The target is the ferrous iron transporter FeoA-like domain-containing protein from Amedibacterium intestinale.

Target sequence: MKNLYEIPFYQCVYVKEIHHHTAMKRRLMDLGFTIGSEIMPLMESISGNMRAFKVKGCVIALRKQDAMCIMVEEKRDGSV

Starting minibinder sequence: GIRIRTFDFPYKDKLKGLRFLMRLMQEVDKNEDPSIPTIIVIRFIGGKDDQEEIIRYAKETQKLFKKIAELKKKLEENQ

Here is the predicted structure of the unmutated complex.
């Protein structure tokens, strides 16, 4: 299981687990980071401390440490 | 708590006449360093959610980050 920060740009992944404190976890879920949601990394800032993701029609930039706390899978949860 | 600062960046495509607004919402937790955002939300108002628009969103977001970095560098050089 990989964290969201490890995923190459333009590769779609799906949220599996969210390991933030309750308040941050709630905020991320409100923005569209919910279990099973599709996420696509787009780019990172020049300094490398923030990375932007396509989520449900928005672009959300997260700090490196925050993206590392979101666990993802390369295929949807389920047997197909 | 959380403080939100909002910035609007309009975009026009002269050839197609398409317009959208990039609304950047910068979130800062006052219990952390207020100079460092915790989350940046970029909404594309008027845009369409398809593959070509996703690529455009990525390019416009990258230009915005680059412009912010260039302005910050200029301010530091003027010290």
């Amino acid at each position: 299981m990989k964290n969201l920060y490890e995923i190459p740009f333009y590769q779609c992944v799906y949220v599996k687990e969210i390991h933030h404190h309750t308040a941050m976890k709630r905020r991320l879920m409100d923005l569209g980071f919910t279990i099973g949601s599709e996420i696509m990394p787009l780019m990172e800032s020049i300094s490398g401390n923030m990375r932007a993701f396509k989520v449900k029609g928005c672009v959300i930039a997260l700090r490196k440490q925050d993206a590392m706390c979101i666990m993802v899978e390369e295929k949807r949860d389920g047997s197909v | 708590g959380i403080r939100i600062r909002t910035f609007d960046f309009p975009y026009k495509d002269k050839l197609k006449g398409l317009r959208f607004l990039m609304r950047l919402m910068q979130e800062v937790d006052k219990n952390e360093d207020p100079s460092i955002p915790t989350i940046i939300v970029i909404r594309f108002i008027g845009g369409k959610d398809d593959q070509e628009e996703i690529i455009r969103y990525a390019k416009e977001t990258q230009k915005l980050f680059k412009k912010i970095a260039e302005l910050k560098k200029k301010l530091e050089e003027n010290q």

All structures and binding outcomes here were predicted by computation, not measured.

The first round tried R43->Y on the binder's second strand, where the arginine rested against the target's C58. The variant ranked worse, and the starting design remained the parent sequence. The binder could no longer be placed on the target with confidence, so it is only a guess that a rigid ring fit poorly there.

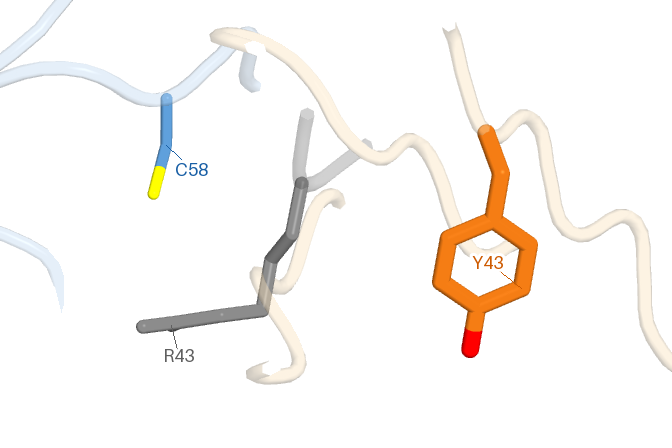
R43->Y near target C58, with the variant overlaid on the earlier pose, the old side chain in gray, the new one in orange and the target residue in blue. The close-ups each come from a single predicted structure, whose polar contacts are dashed; the description keeps to bonds found in a majority of the models.

Next came A58->I in the binder's second helix, where the alanine touched target L42. Computed binding went up sharply, and this became the parent sequence. The isoleucine reached both L42 and M43 on the target, and the binder shifted: its I4 met target R27, and its L21 met target M43 and V59. Binder E32 and T38 lost their hold on target R63, and binder I40 left target M50. The gain may have owed as much to this repositioning as to the larger side chain itself.

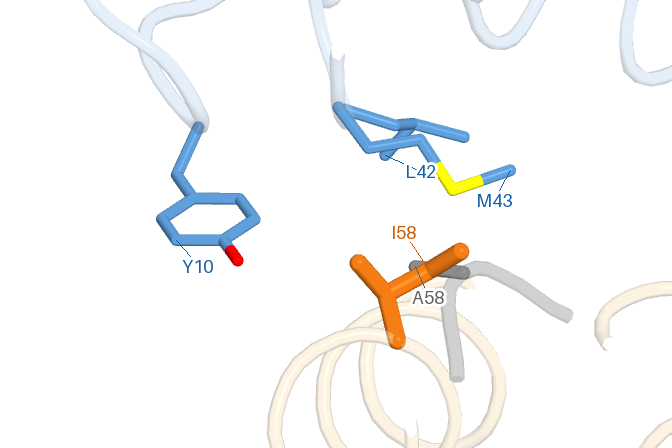
A58->I with target Y10, L42 and M43.

In the same helix, Q51->E replaced a glutamine lying against target M40 and K54. The ranking hardly moved, and the edit was not kept. The glutamate still touched M40 but sat near the target's negatively charged E38, which may have offset any attraction to K54.

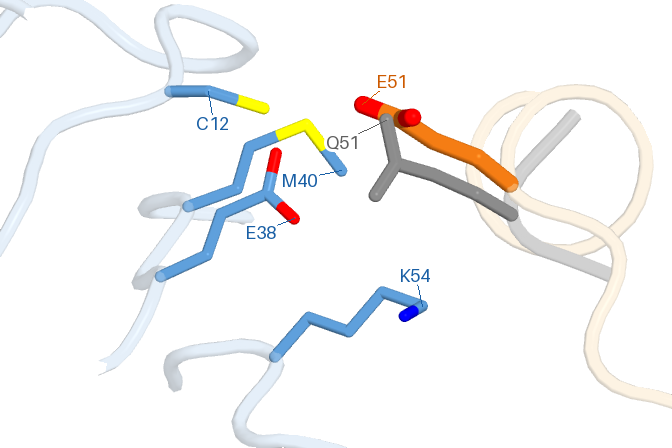
Q51->E with target C12, E38, M40 and K54.

The following round paired Y11->S in a binder loop with N31->Y in the first helix. Neither original residue had a consistent contact with the target. The predicted effect was positive, and both edits entered the parent sequence. The new residues had no consistent contacts either. Elsewhere, binder L18 gained target V59, while binder M25 and D29 lost target M43 and S45, respectively. These contacts do not explain the improvement, and neither edit can be credited alone.

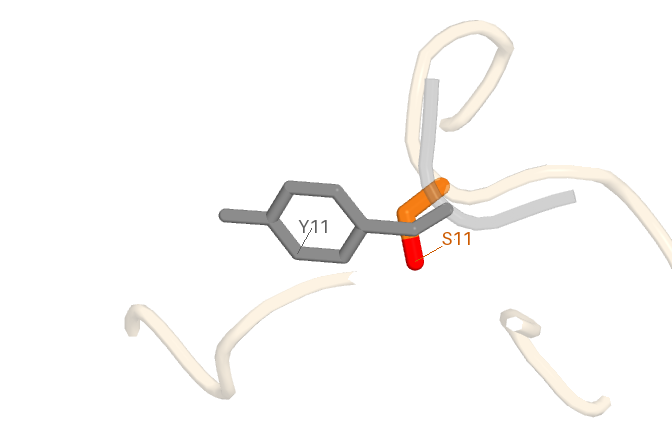
Y11->S, with no target residue near enough to draw.

I40->L altered a second-strand residue that touched target A61 and shared a backbone hydrogen bond with it. Computed binding held level, so the parent sequence stood. Leucine preserved both interactions and added target M50, while binder M25 and D29 recovered their lost contacts. The backbone pairing, available to either side chain, probably mattered more than the extra packing.

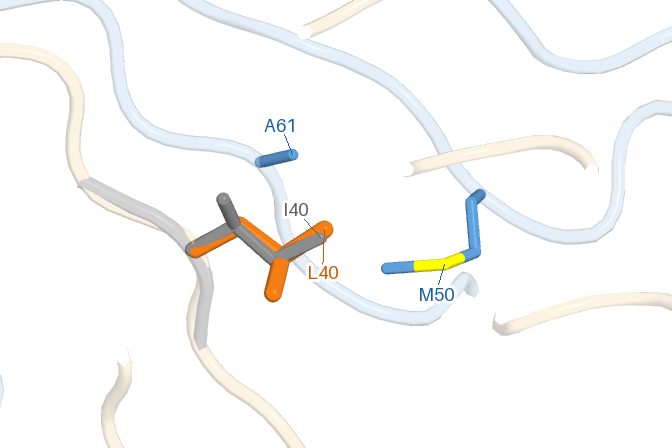
I40->L beside target M50 and A61.

M22->W and I40->F were then tried together. The first-helix methionine lay against target M43 and E44, and the isoleucine paired with target A61. This combination ranked worse and was dropped. The tryptophan kept target M43 but traded E44 for I46, and the phenylalanine kept target A61 while adding M50. One or both rings may have been too bulky to sit comfortably.

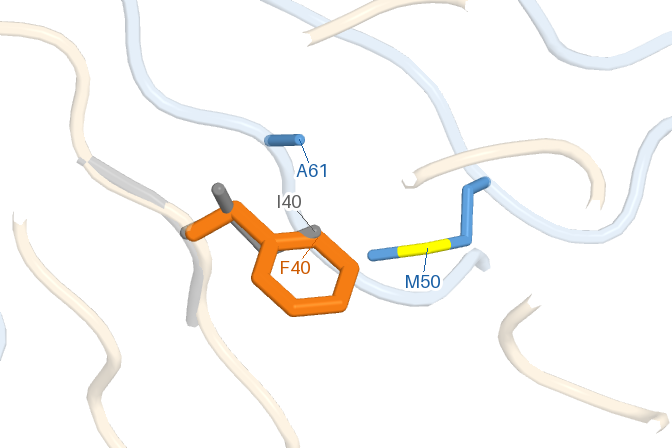
I40->F beside target M50 and A61.

Another round combined I40->T, at the strand position paired with target A61, and Q51->V, where the glutamine touched target M40. The predicted effect was neutral, and neither was adopted. Threonine maintained the backbone hydrogen bond, and valine touched target M40 and K54. Unless the edits cancelled out, both positions seemed to tolerate smaller side chains.

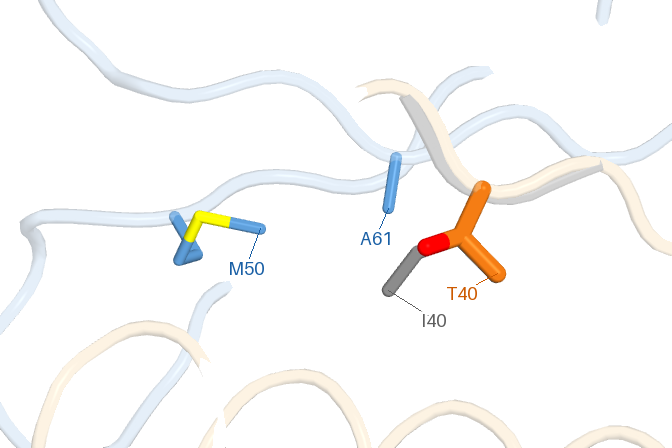
I40->T beside target M50 and A61.

Q51->E was tried again, now in a parent sequence whose glutamine touched only target M40. It ranked about the same and was left behind. Glutamate made that same contact, suggesting that the amide was not essential.

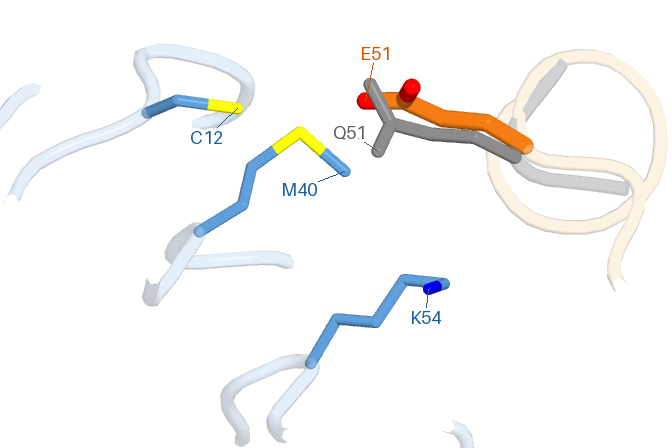
Q51->E with target C12, M40 and K54.

In the loop after the binder's first helix, E32->D shortened a residue that only grazed target R63. Computed binding was essentially unchanged, as was the choice of parent sequence. Aspartate also just brushed R63, while binder D29 picked up contact with target S45 and a hydrogen bond to target N49. Such a marginal charge pairing probably contributed little with either acid.

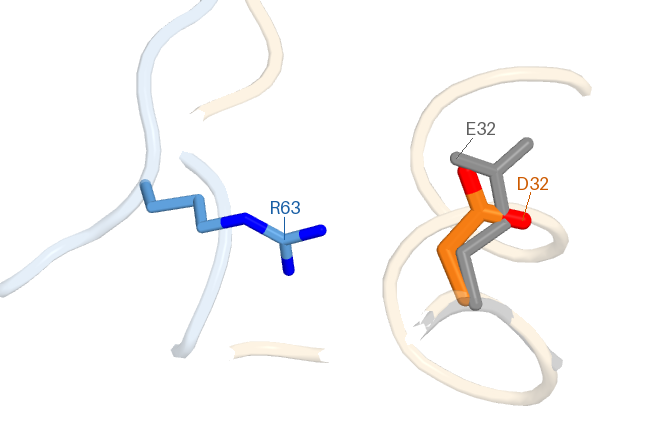
E32->D near target R63.

D33->E and I58->K arrived as a pair. The loop aspartate had a backbone hydrogen bond to target R63, and the isoleucine sat against target L42 and M43. Computed binding went down, and both edits were discarded. Glutamate kept the hydrogen bond, but lysine left the hydrophobic pair for target Y10, and binder Q51, I54 and I55 lost contacts too. A charge may be unwelcome beside that greasy patch, though its effect was not isolated.

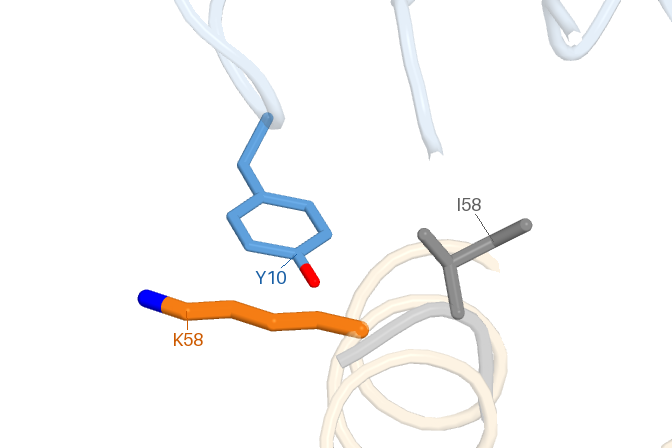
I58->K near target Y10, with the old binder overlaid on the new pose.

Q51->N shortened the binder side chain touching target M40. The ranking stayed about where it was, and glutamine was retained. Asparagine touched target M40 and K54 and hydrogen-bonded to the lysine. That bond may have done little more than replace one with water.

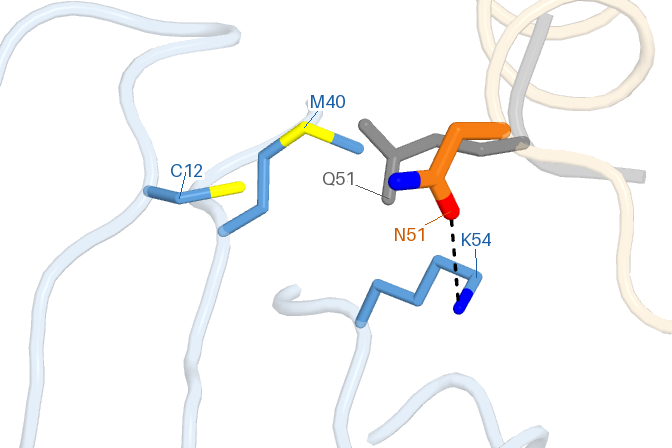
Q51->N with target C12, M40 and K54.

One helical turn along, I55->W replaced an isoleucine nestled against target Y10 and M40. The predicted effect was negative, so the parent sequence stayed. Tryptophan touched target M40, L42 and K54 but gave up Y10, while binder Q51 lost target M40 and binder I54 lost target L42. The large ring seemingly made its contacts at its neighbors' expense.

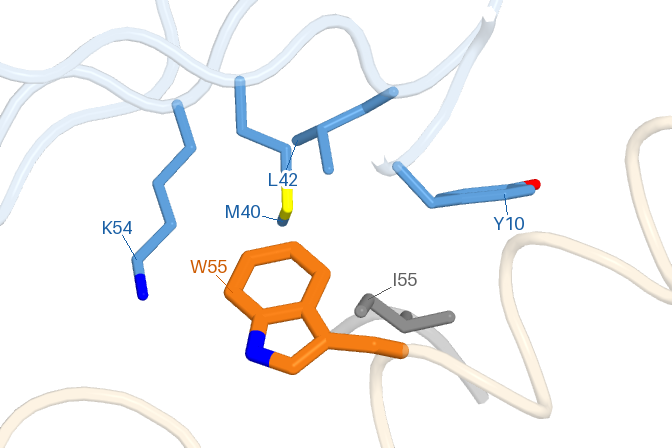
I55->W among target Y10, M40, L42 and K54.

The next round joined M25->N with D33->E. From the first helix, the methionine spanned target E44, M50, R51, A52 and A61, while the aspartate had its backbone hydrogen bond to target R63. The variant ranked far worse and was set aside. Asparagine reached only target M50, and glutamate scarcely met R63. Losing a long hydrophobic side chain from such a broad patch is a plausible cause, but D33->E, never tested alone, may have contributed.

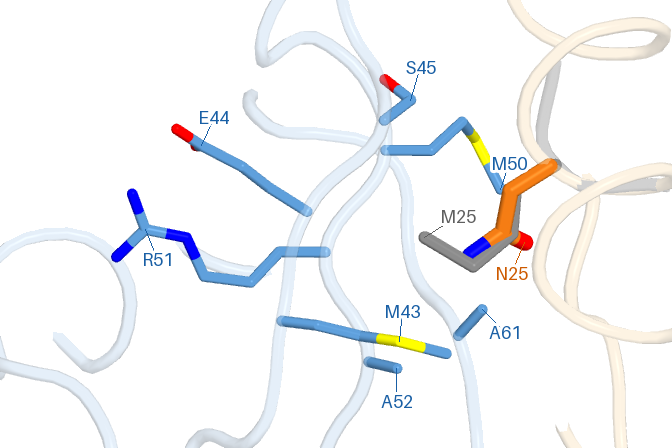
M25->N with target M43, E44, S45, M50, R51, A52 and A61.

Back on the second strand, I42->Y changed a residue whose backbone was hydrogen-bonded to that of target V59. Computed binding fell, and isoleucine stayed. Tyrosine preserved the bond and leaned on V59, and binder F44 gained contacts with target G57 and V59, but binder L18 lost its contact with V59. The ring may have crowded the spot where the first helix met the target.

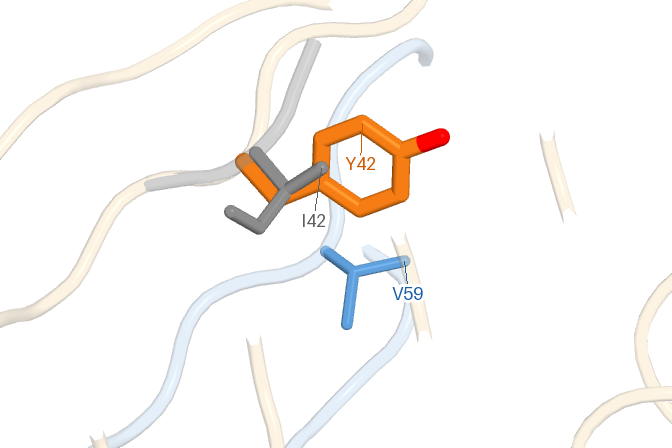
I42->Y beside target V59.

I58->A restored the original alanine where isoleucine had been touching target L42 and M43. It ranked better and became the parent sequence. Alanine touched only L42, but binder L18 now reached target M43, and binder F44 gained a backbone hydrogen bond with target G57 and contact with target V59. Since the opposite edit had helped earlier, the preferred size here probably depended on the rest of the binder, which now carried S11 and Y31.

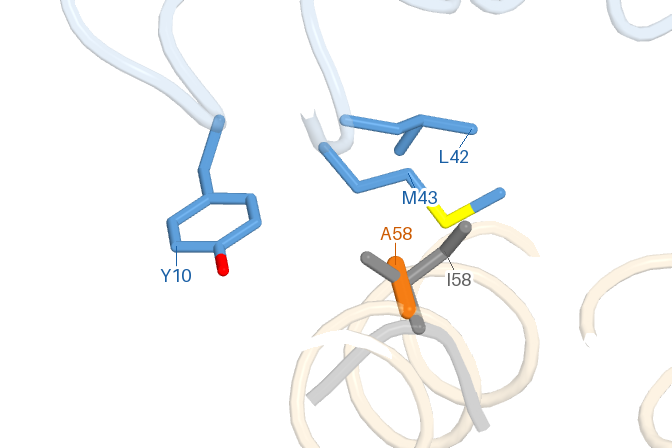
I58->A with target Y10, L42 and M43.

Q26->E and I36->V followed together. The first-helix glutamine touched target S45 and I46 and hydrogen-bonded to the I46 backbone, while the loop isoleucine had a backbone hydrogen bond to target R63. The predicted effect was negligible, and neither was carried forward. Both replacements reproduced those interactions, which likely explains the tie.

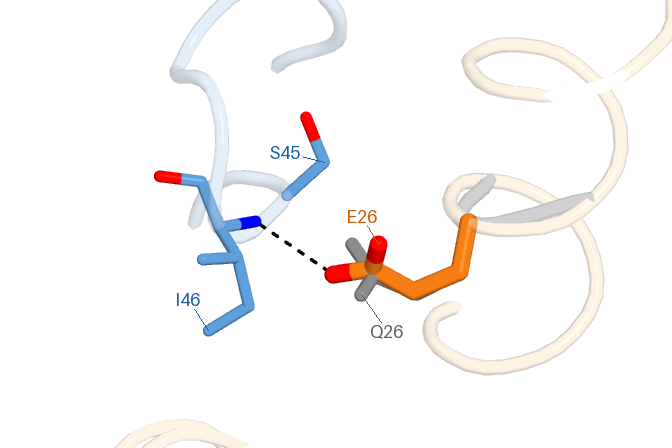
Q26->E beside target S45 and I46.

R43->N revisited the strand arginine resting on target C58. Computed binding stayed level, and the parent sequence was kept. Asparagine only skimmed target G57 and C58, and binder V41 lost its contact with C58, suggesting that close packing there was dispensable.

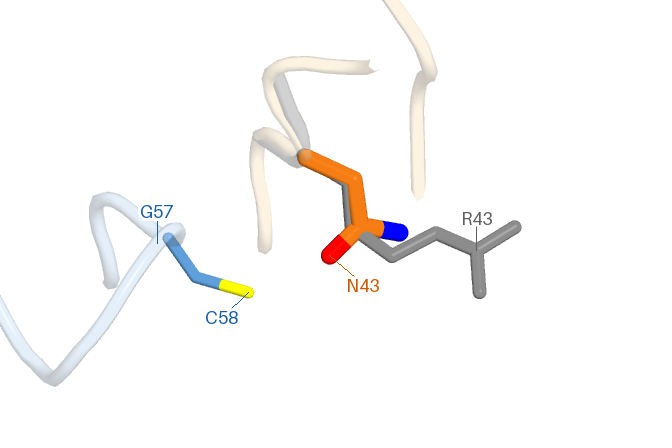
R43->N near target G57 and C58.

The best design overall was the one produced by I58->A: GIRIRTFDFPSKDKLKGLRFLMRLMQEVDKYEDPSIPTIIVIRFIGGKDDQEEIIRYAKETQKLFKKIAELKKKLEENQ

It ranked far better than the start, with a confidently predicted interface. Because position 58 returned to alanine, it differed from the start only by Y11->S and N31->Y. Neither residue held a steady target contact, so their influence was presumably indirect, perhaps through the binder's fold or placement.

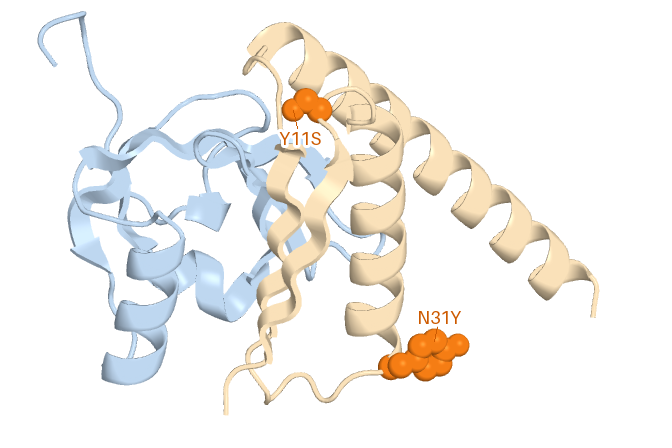
The final complex, with the target in pale blue, the binder in pale orange and the side chains that differ from the start as orange spheres.

For this target, the predictions favor a binder strand flanked by two helices. The backbones of binder I40, I42 and F44 pair with target A61, V59 and G57, while hydrophobic I39 and V41 on the binder cover target M24, L31, I60 and L62. The first helix brings nonpolar L18, L21 and M22 to target M43 and appears to need a long hydrophobic side chain at 25. The second helix suits isoleucine at 55 and, depending on context, alanine or isoleucine at 58, facing target Y10, M40 and L42. Polar contacts complete the interface, including hydrogen bonds from a binder loop to target R63 and a salt bridge from binder D49 to target K54.

Binder positions 26, 32, 36, 40, 43 and 51 accept modest substitutions without predicted gain. The predictions argue against tyrosine at 42 or 43 and tryptophan at 55. Less certainly, because these edits came in pairs, they also disfavor large rings at 22 and 40, a short polar residue at 25, glutamate at 33 and lysine at 58.